Interviewer: The target is a DUF4652 domain-containing protein from Bacillales.

Target sequence: MKLEYDYDERVIYVKKSDEDMEIIENNSPSEPVISFDESKATYISPLEWESLGSLYLIDLDTLESEALIIPKDDTSVPKEVIWIDNENLAIIMGFGSGTISIGGNVFIYNISTDELNQLTHHDSKIQITNIKLKEPTTLQLKGIKYTDENFMYFEEYFEKVSITN

Starting minibinder: MKEEAREIARAIKEALREAGYRGPQSILIYRDRDSGRIVIELDFRPKNSSSRDILTIELEVPQ

In silico complex, binder last:
Amino acid sequence: MKLEYDYDERVIYVKKSDEDMEIIENNSPSEPVISFDESKATYISPLEWESLGSLYLIDLDTLESEALIIPKDDTSVPKEVIWIDNENLAIIMGFGSGTISIGGNVFIYNISTDELNQLTHHDSKIQITNIKLKEPTTLQLKGIKYTDENFMYFEEYFEKVSITN
Amino acid sequence: MKEEAREIARAIKEALREAGYRGPQSILIYRDRDSGRIVIELDFRPKNSSSRDILTIELEVPQ
């Protein structure tokens, strides 16, 4: 069985037959990100403005989900996730409300140890909004950088960060 | 003005919910340097997806 994602309805499901589907998550989830070994996937639900989204892990053999990170408030909620390797995630976390905080800082999370460590430490003028893994040890980060004191003007922001094993 | 634009964005989210639609995943409010207008961008697409667009609302700068 294979996870499917409906982009218009924001639903994660599995297709059991041509006419039989099982809904896995329908609370505005992000598109699931499959691990390199294809044994598991992660997603954020709900991924919605002014909602407290949790980061979930799903086992692709059993289709059981568990919450990995559950925010207590909107000061730091997950916004994007990628796999670094089969045990480690890079996660953008930031303020879940407001009209300037479209991103945040990057955190590294180990699913085996449940350890969350902050990788970038920007103030609110820099909002990281996208992460790509380049090479096994380099993250390419994109976002915006506000250029005024009222957070009304910004330019593109780029950053590379080395991660060690 | 930024607070007024935020109230407009929230009203849109509320109207969408009442009609049975999902809300945006993020809202960005900024000023366009060329026109001076206030821009509200409601992002409805999942990140890393090519399927859906950003709804953009532009407001004239008052007086």
């Amino acid at each position: 069985m294979k996870l499917e994602y409906d982009y218009d309805e924001r639903v994660i499901y599995v297709k059991k037959s041509d006419e039989d589907m099982e809904i896995i998550e329908n609370n505005s989830p992000s598109e699931p990100v499959i691990s390199f070994d294809e044994s598991k996937a992660t997603y954020i639900s709900p991924l919605e403005w002014e909602s407290l989204g949790s980061l979930y892990l799903i086992d692709l053999d059993t289709l059981e989900s568990e919450a990995l990170i559950i925010p207590k408030d909107d000061t730091s909620v997950p916004k994007e996730v990628i796999w670094i390797d089969n045990e480690n995630l890079a996660i953008i976390m930031g303020f879940g409300s407001g009209t300037i905080s479209i991103g945040g800082n990057v955190f590294i999370y180990n699913i085996s140890t449940d350890e969350l460590n902050q990788l970038t430490h920007h103030d609110s003028k820099i909002q990281i909004t996208n992460i790509k893994l380049k090479e096994p040890t380099t993250l390419q980060l994109k976002g915006i950088k506000y250029t005024d004191e009222n957070f009304m003007y910004f330019e593109e922001y780029f950053e590379k960060v080395s991660i060690t094993n | 003005m930024k607070e007024e634009a935020r109230e407009i964005a929230r009203a849109i989210k509320e109207a969408l919910r009442e009609a049975g639609y999902r809300g945006p995943q993020s809202i960005l409010i900024y000023r366009d340097r060329d026109s001076g207008r206030i821009v509200i961008e409601l992002d409805f697409r999942p990140k890393n997806s090519s399927s859906r667009d950003i709804l953009t609302i532009e407001l004239e700068v008052p007086q």

Designer: All structures and binding effects here are inferred by computation, not observed.

Interviewer: In the first trial, does L28E sacrifice binding strength?

Designer: Yes, predicted strength is sacrificed. Leu28, in the binder's first strand, rests against target Ile102 and Phe154. Glutamate keeps only Phe154, and the binder shifts. A charge probably suits this hydrophobic patch poorly.

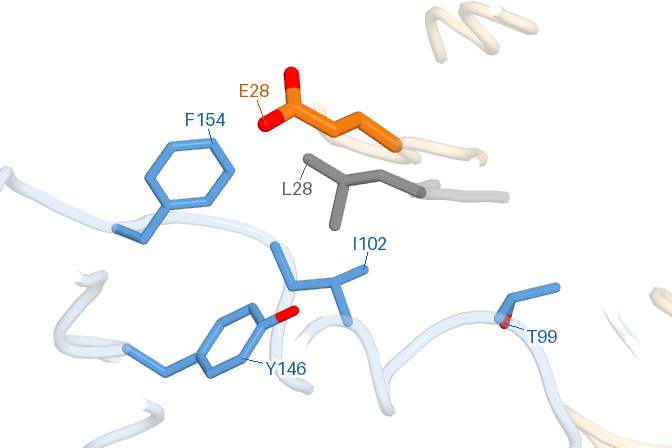
L28E near target Ile102 and Phe154, with the old side chain gray, the new one orange and target residues blue. Throughout, dashed lines are the polar contacts of just the one model drawn; the text counts only contacts that most of the models share.

Interviewer: If I introduce K13L+Q25L+L28I, does binding go down?

Designer: Yes, the prediction drops sharply. Binder Lys13, in the first helix, and Gln25, in the first strand, both held target Trp49, while Leu28 covered the hydrophobic patch. The mutant has no reliable modelled placement, so I can't single out a cause.

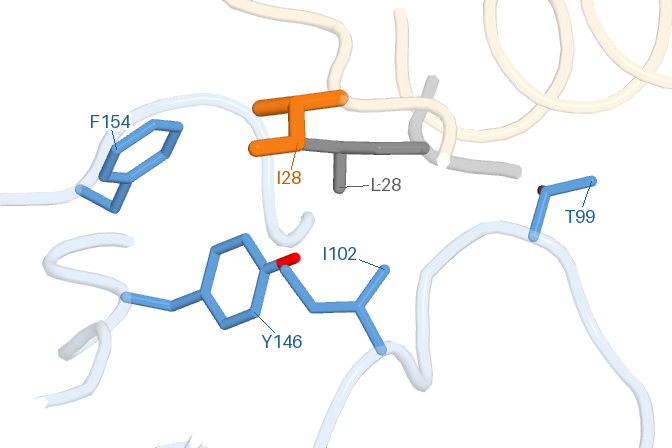
L28I beside target Ile102 and Phe154.

Interviewer: Rate R22K as a modification to the binder's binding.

Designer: Highly beneficial, the predictions say. In the loop before the first strand, arginine only grazed target Ser28. Lysine lies against target Arg10, Asn26 and Ser28 and hydrogen-bonds to the backbone of Glu9, Arg10 and Asn26. Its compact tip plausibly fits where arginine's broad one cannot. This becomes the running best.

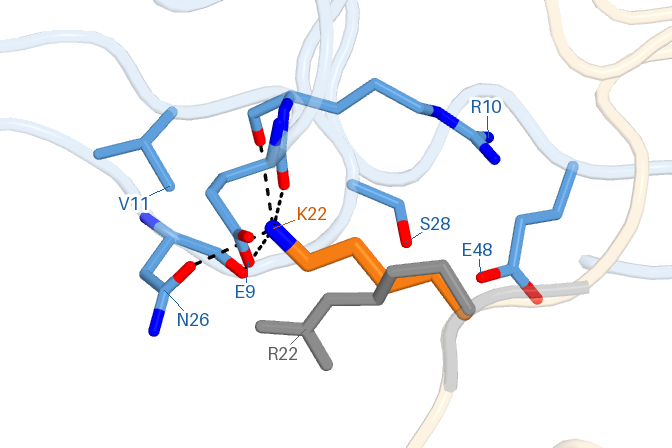
R22K among target Glu9, Arg10, Asn26 and Ser28.

Interviewer: Does R33V sacrifice strength?

Designer: Yes, predicted binding weakens. Either residue in this binder loop touches target Tyr153, so local contacts don't explain it. Farther off, binder Arg6 loses its salt bridge to target Glu50.

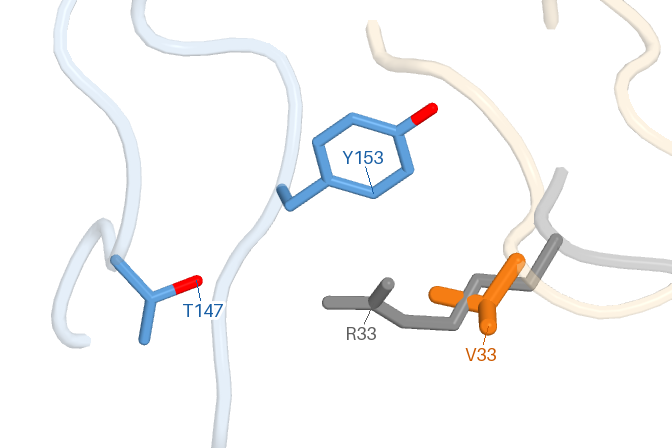
R33V near target Thr147 and Tyr153.

Interviewer: If I introduce R10H+K13W+L28V, does binding go down?

Designer: Yes, it drops in the model. On the helix, histidine loses binder Arg10's salt bridge to target Glu50, and tryptophan touches target Trp49 but loses Lys13's hydrogen bond to its backbone. The shorter Val28 reaches target Ile102 but not Phe154. Any of these could contribute.

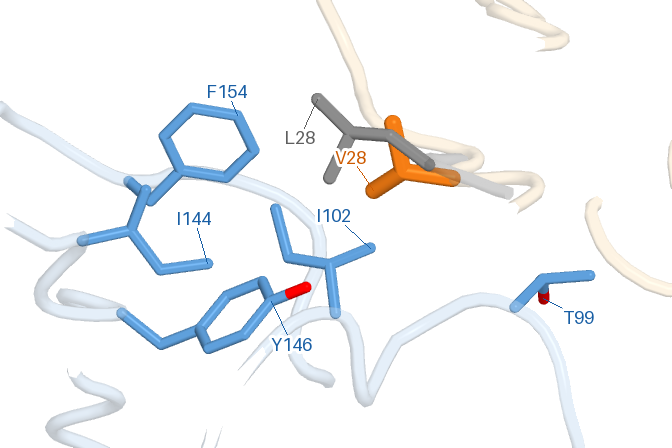
L28V with target Ile102, Ile144 and Phe154.

Interviewer: Rate I27W+R33K+F44Y.

Designer: Harmful, going by the prediction. In the first strand, Trp27 keeps target Trp49 and adds Thr99, plus hydrogen bonds to Gly98 and Ser101. The loop substitutions change little locally. However, binder Arg6 and Ile29 lose contact with target Thr99, so the large ring may be displacing its neighbours, though it isn't tested alone.

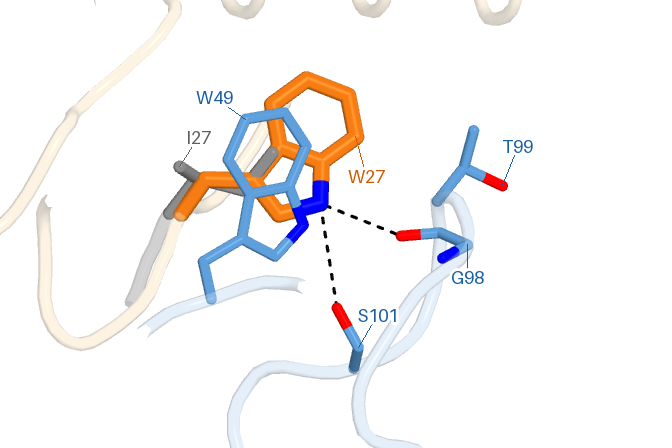
I27W beside target Trp49, Gly98, Thr99 and Ser101.

Interviewer: Does K22Y sacrifice binding strength?

Designer: Yes, the computed strength falls. Tyrosine leans on target Glu9 and Arg10 but makes none of lysine's hydrogen bonds. With arginine also faring worse, this site seems to prefer a slender chain ending in an amine.

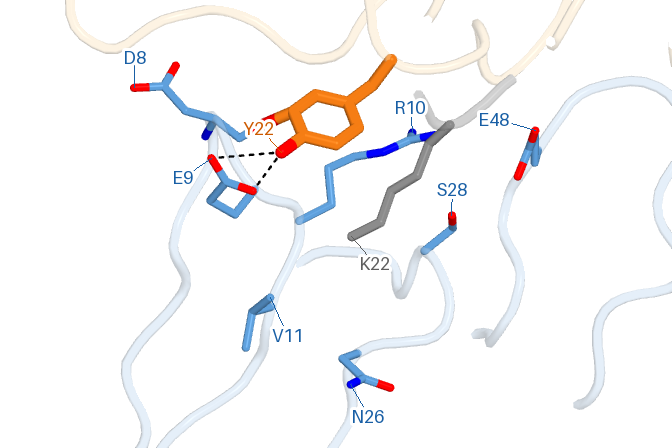
K22Y near target Glu9, Arg10 and Asn26.

Interviewer: If I introduce K13S+G23D+P46I, does binding go down?

Designer: Yes, it is expected to drop. Ser13 loses the hydrogen bond to target Trp49's backbone. In the binder's loops, Asp23 gives up glycine's backbone bond to target Glu48 and brings a like charge beside it, while Ile46 adds target Arg10 to proline's contacts with Tyr5 and Tyr7. Repulsion is plausible, but the effects can't be separated.

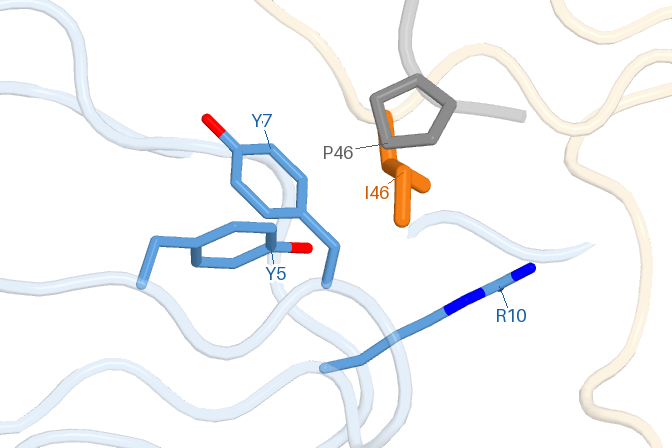
P46I against target Tyr5, Tyr7 and Arg10.

Interviewer: Rate K2R.

Designer: Harmful, as modelled. At the start of the helix, lysine lies along target Thr99 and Met152 and hydrogen-bonds to Phe151's backbone. Arginine adds a bond to target Asn150 but gives up that packing, and several helix residues leave target Trp49. The extra bond apparently doesn't compensate.

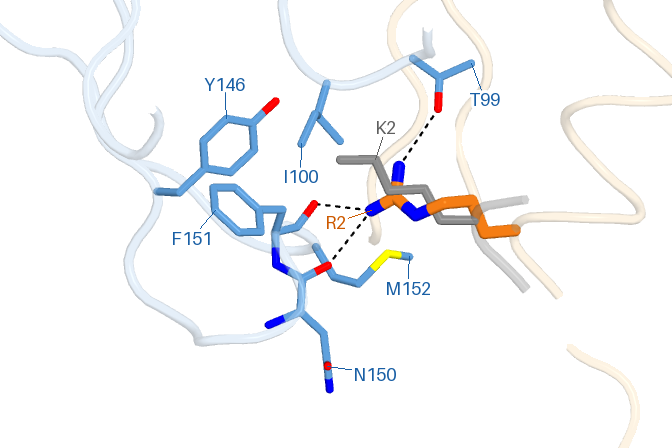
K2R near target Thr99, Asn150, Phe151 and Met152.

Interviewer: Does S26Y sacrifice strength?

Designer: No, predicted strength improves. Serine, in the first strand, hardly reached target Trp49 or Ile102. Tyrosine settles against Ile102, probably covering hydrophobic surface that serine left open. It joins Lys22 in the running best.

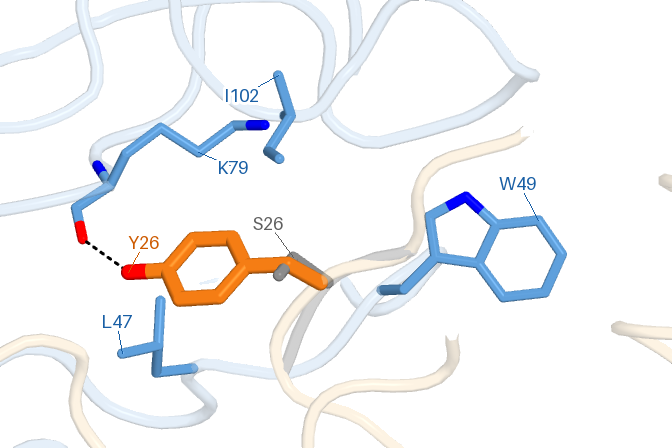
S26Y among target Leu47, Trp49, Lys79 and Ile102.

Interviewer: If I introduce R6L+I27V+R31Q, does binding go down?

Designer: No, it goes up in the model. On the helix, Leu6 gives up arginine's salt bridge to target Glu50 but keeps Trp49, Gly98 and Thr99. In the strand, Val27 still touches target Trp49, and Gln31 keeps its backbone pairing with target Met152 while adding a hydrogen bond to Tyr153. The credit belongs to the set, and all three enter the running best.

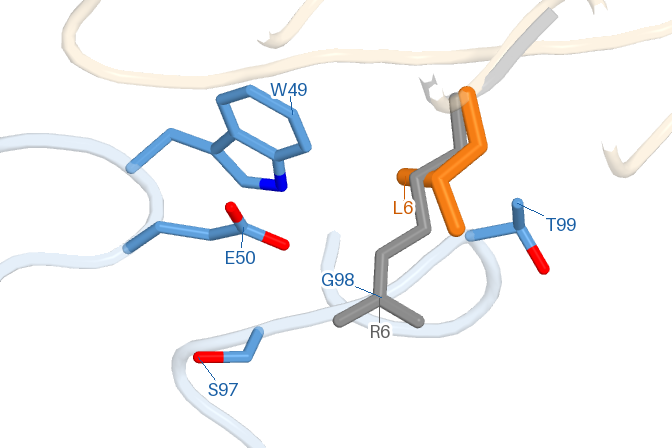
R6L beside target Trp49, Glu50, Gly98 and Thr99.

Interviewer: Rate I38V.

Designer: Neutral, most likely, in predicted binding. From the binder's second strand, both side chains touch target Met152, so the extra carbon seems dispensable. The running best keeps isoleucine.

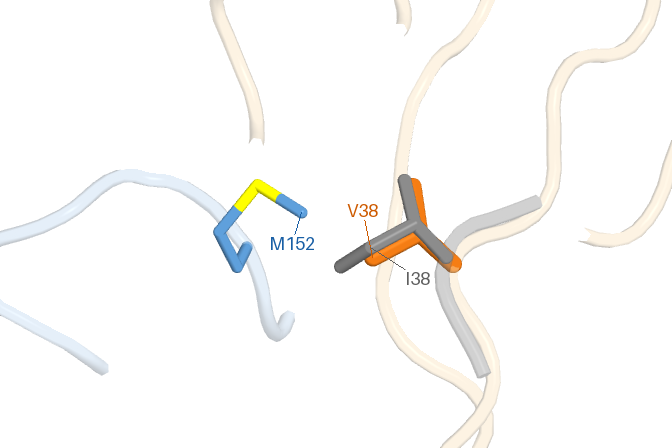
I38V next to target Met152.

Interviewer: Does L6F sacrifice binding strength?

Designer: Yes, the model predicts a loss. Phenylalanine meets the same target Trp49, Gly98 and Thr99, but binder Lys13 loses a salt bridge it has by now formed with target Glu48. Perhaps the rigid ring nudges the helix.

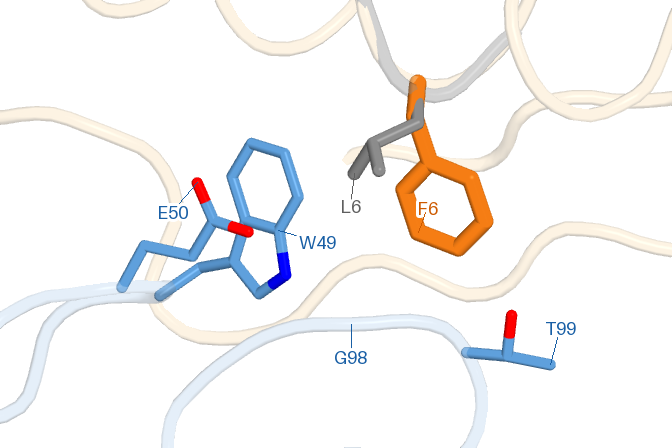
L6F against target Trp49, Gly98 and Thr99.

Interviewer: If I introduce Q25N, does binding go down?

Designer: No, the prediction holds steady. Asparagine trades contact with target Arg10 for a hydrogen bond to Leu47's backbone. It still touches Leu47 and pairs with Trp49 through the backbone, which may be what matters. Gln25 stays.

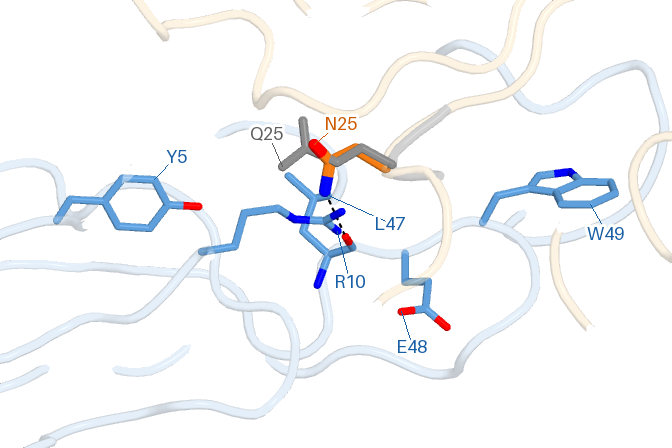
Q25N near target Arg10, Leu47 and Trp49.

Interviewer: Rate R17I+Q25E+Y26S.

Designer: Harmful, by the computed outcome. Isoleucine removes the salt bridge from the helix's Arg17 to target Glu48, and Glu25 loses touch with target Arg10. Ser26 gives up tyrosine's contacts with target Leu47 and Ile102 and its hydrogen bond to Lys79's backbone. That reverses an earlier gain, though the other mutations may also cost something.

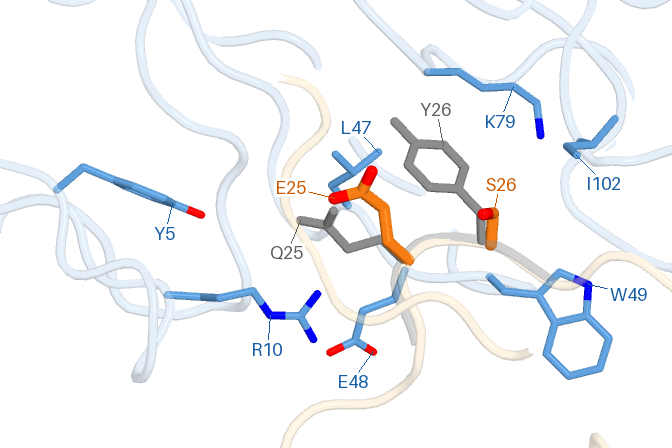
Q25E and Y26S with target Arg10, Leu47, Lys79 and Ile102.

Interviewer: Does V27I sacrifice strength?

Designer: No, predicted strength is preserved. Both residues touch target Trp49, which suggests the earlier three-mutation gain owed little to valine. Val27 remains in the running best.

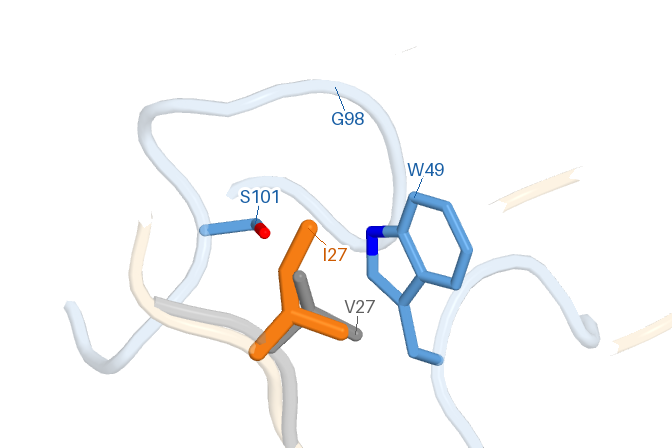
V27I beside target Trp49.

Interviewer: If I introduce R45H, does binding go down?

Designer: No, it holds steady in the model. Arginine in this binder loop forms a salt bridge with target Asp8, whereas histidine makes no lasting contact. That bridge apparently contributes little. Arg45 stays.

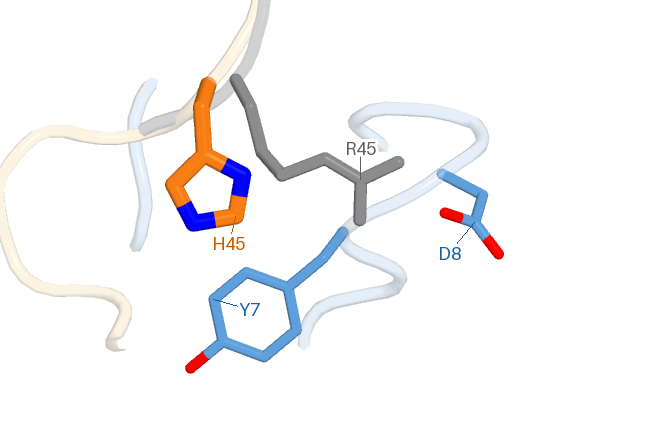
R45H near target Tyr7 and Asp8.

Interviewer: Which design is best overall?

Designer: The one carrying R6L+R22K+S26Y+I27V+R31Q. It is predicted to bind far better than the start, with a confidently modelled interface.

Final sequence: MKEEALEIARAIKEALREAGYKGPQYVLIYQDRDSGRIVIELDFRPKNSSSRDILTIELEVPQ

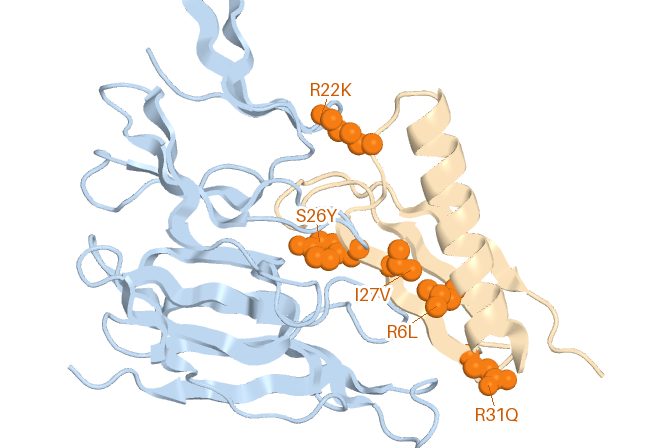
The final complex, with the target pale blue, the binder pale orange and side chains that differ from the start as orange spheres.

Interviewer: What does this target want from a binder?

Designer: The predictions favor a binder whose backbone pairs with target Trp49 and Met152, with hydrophobic side chains between. That means tyrosine at binder position 26 and leucine at 28 over target Ile102 and Phe154, and valine or isoleucine at 27 against Trp49. Leucine at 6 and glutamine at 31 are favored together.

They also favor lysine at 22 for hydrogen bonds to the target's backbone, and lysine at 2 along target Thr99 and Met152. Positive residues at binder positions 10, 13 and 17 complement target Glu48 and Glu50, although those were only changed in combinations. Positions 25, 38 and 45 tolerate the conservative swaps tried.

Avoid glutamate at 28, arginine at 2 or 22, aromatic rings at 6 or 22, and valine at 33. With less certainty, avoid tryptophan at 27 and an acid at 23, beside target Glu48.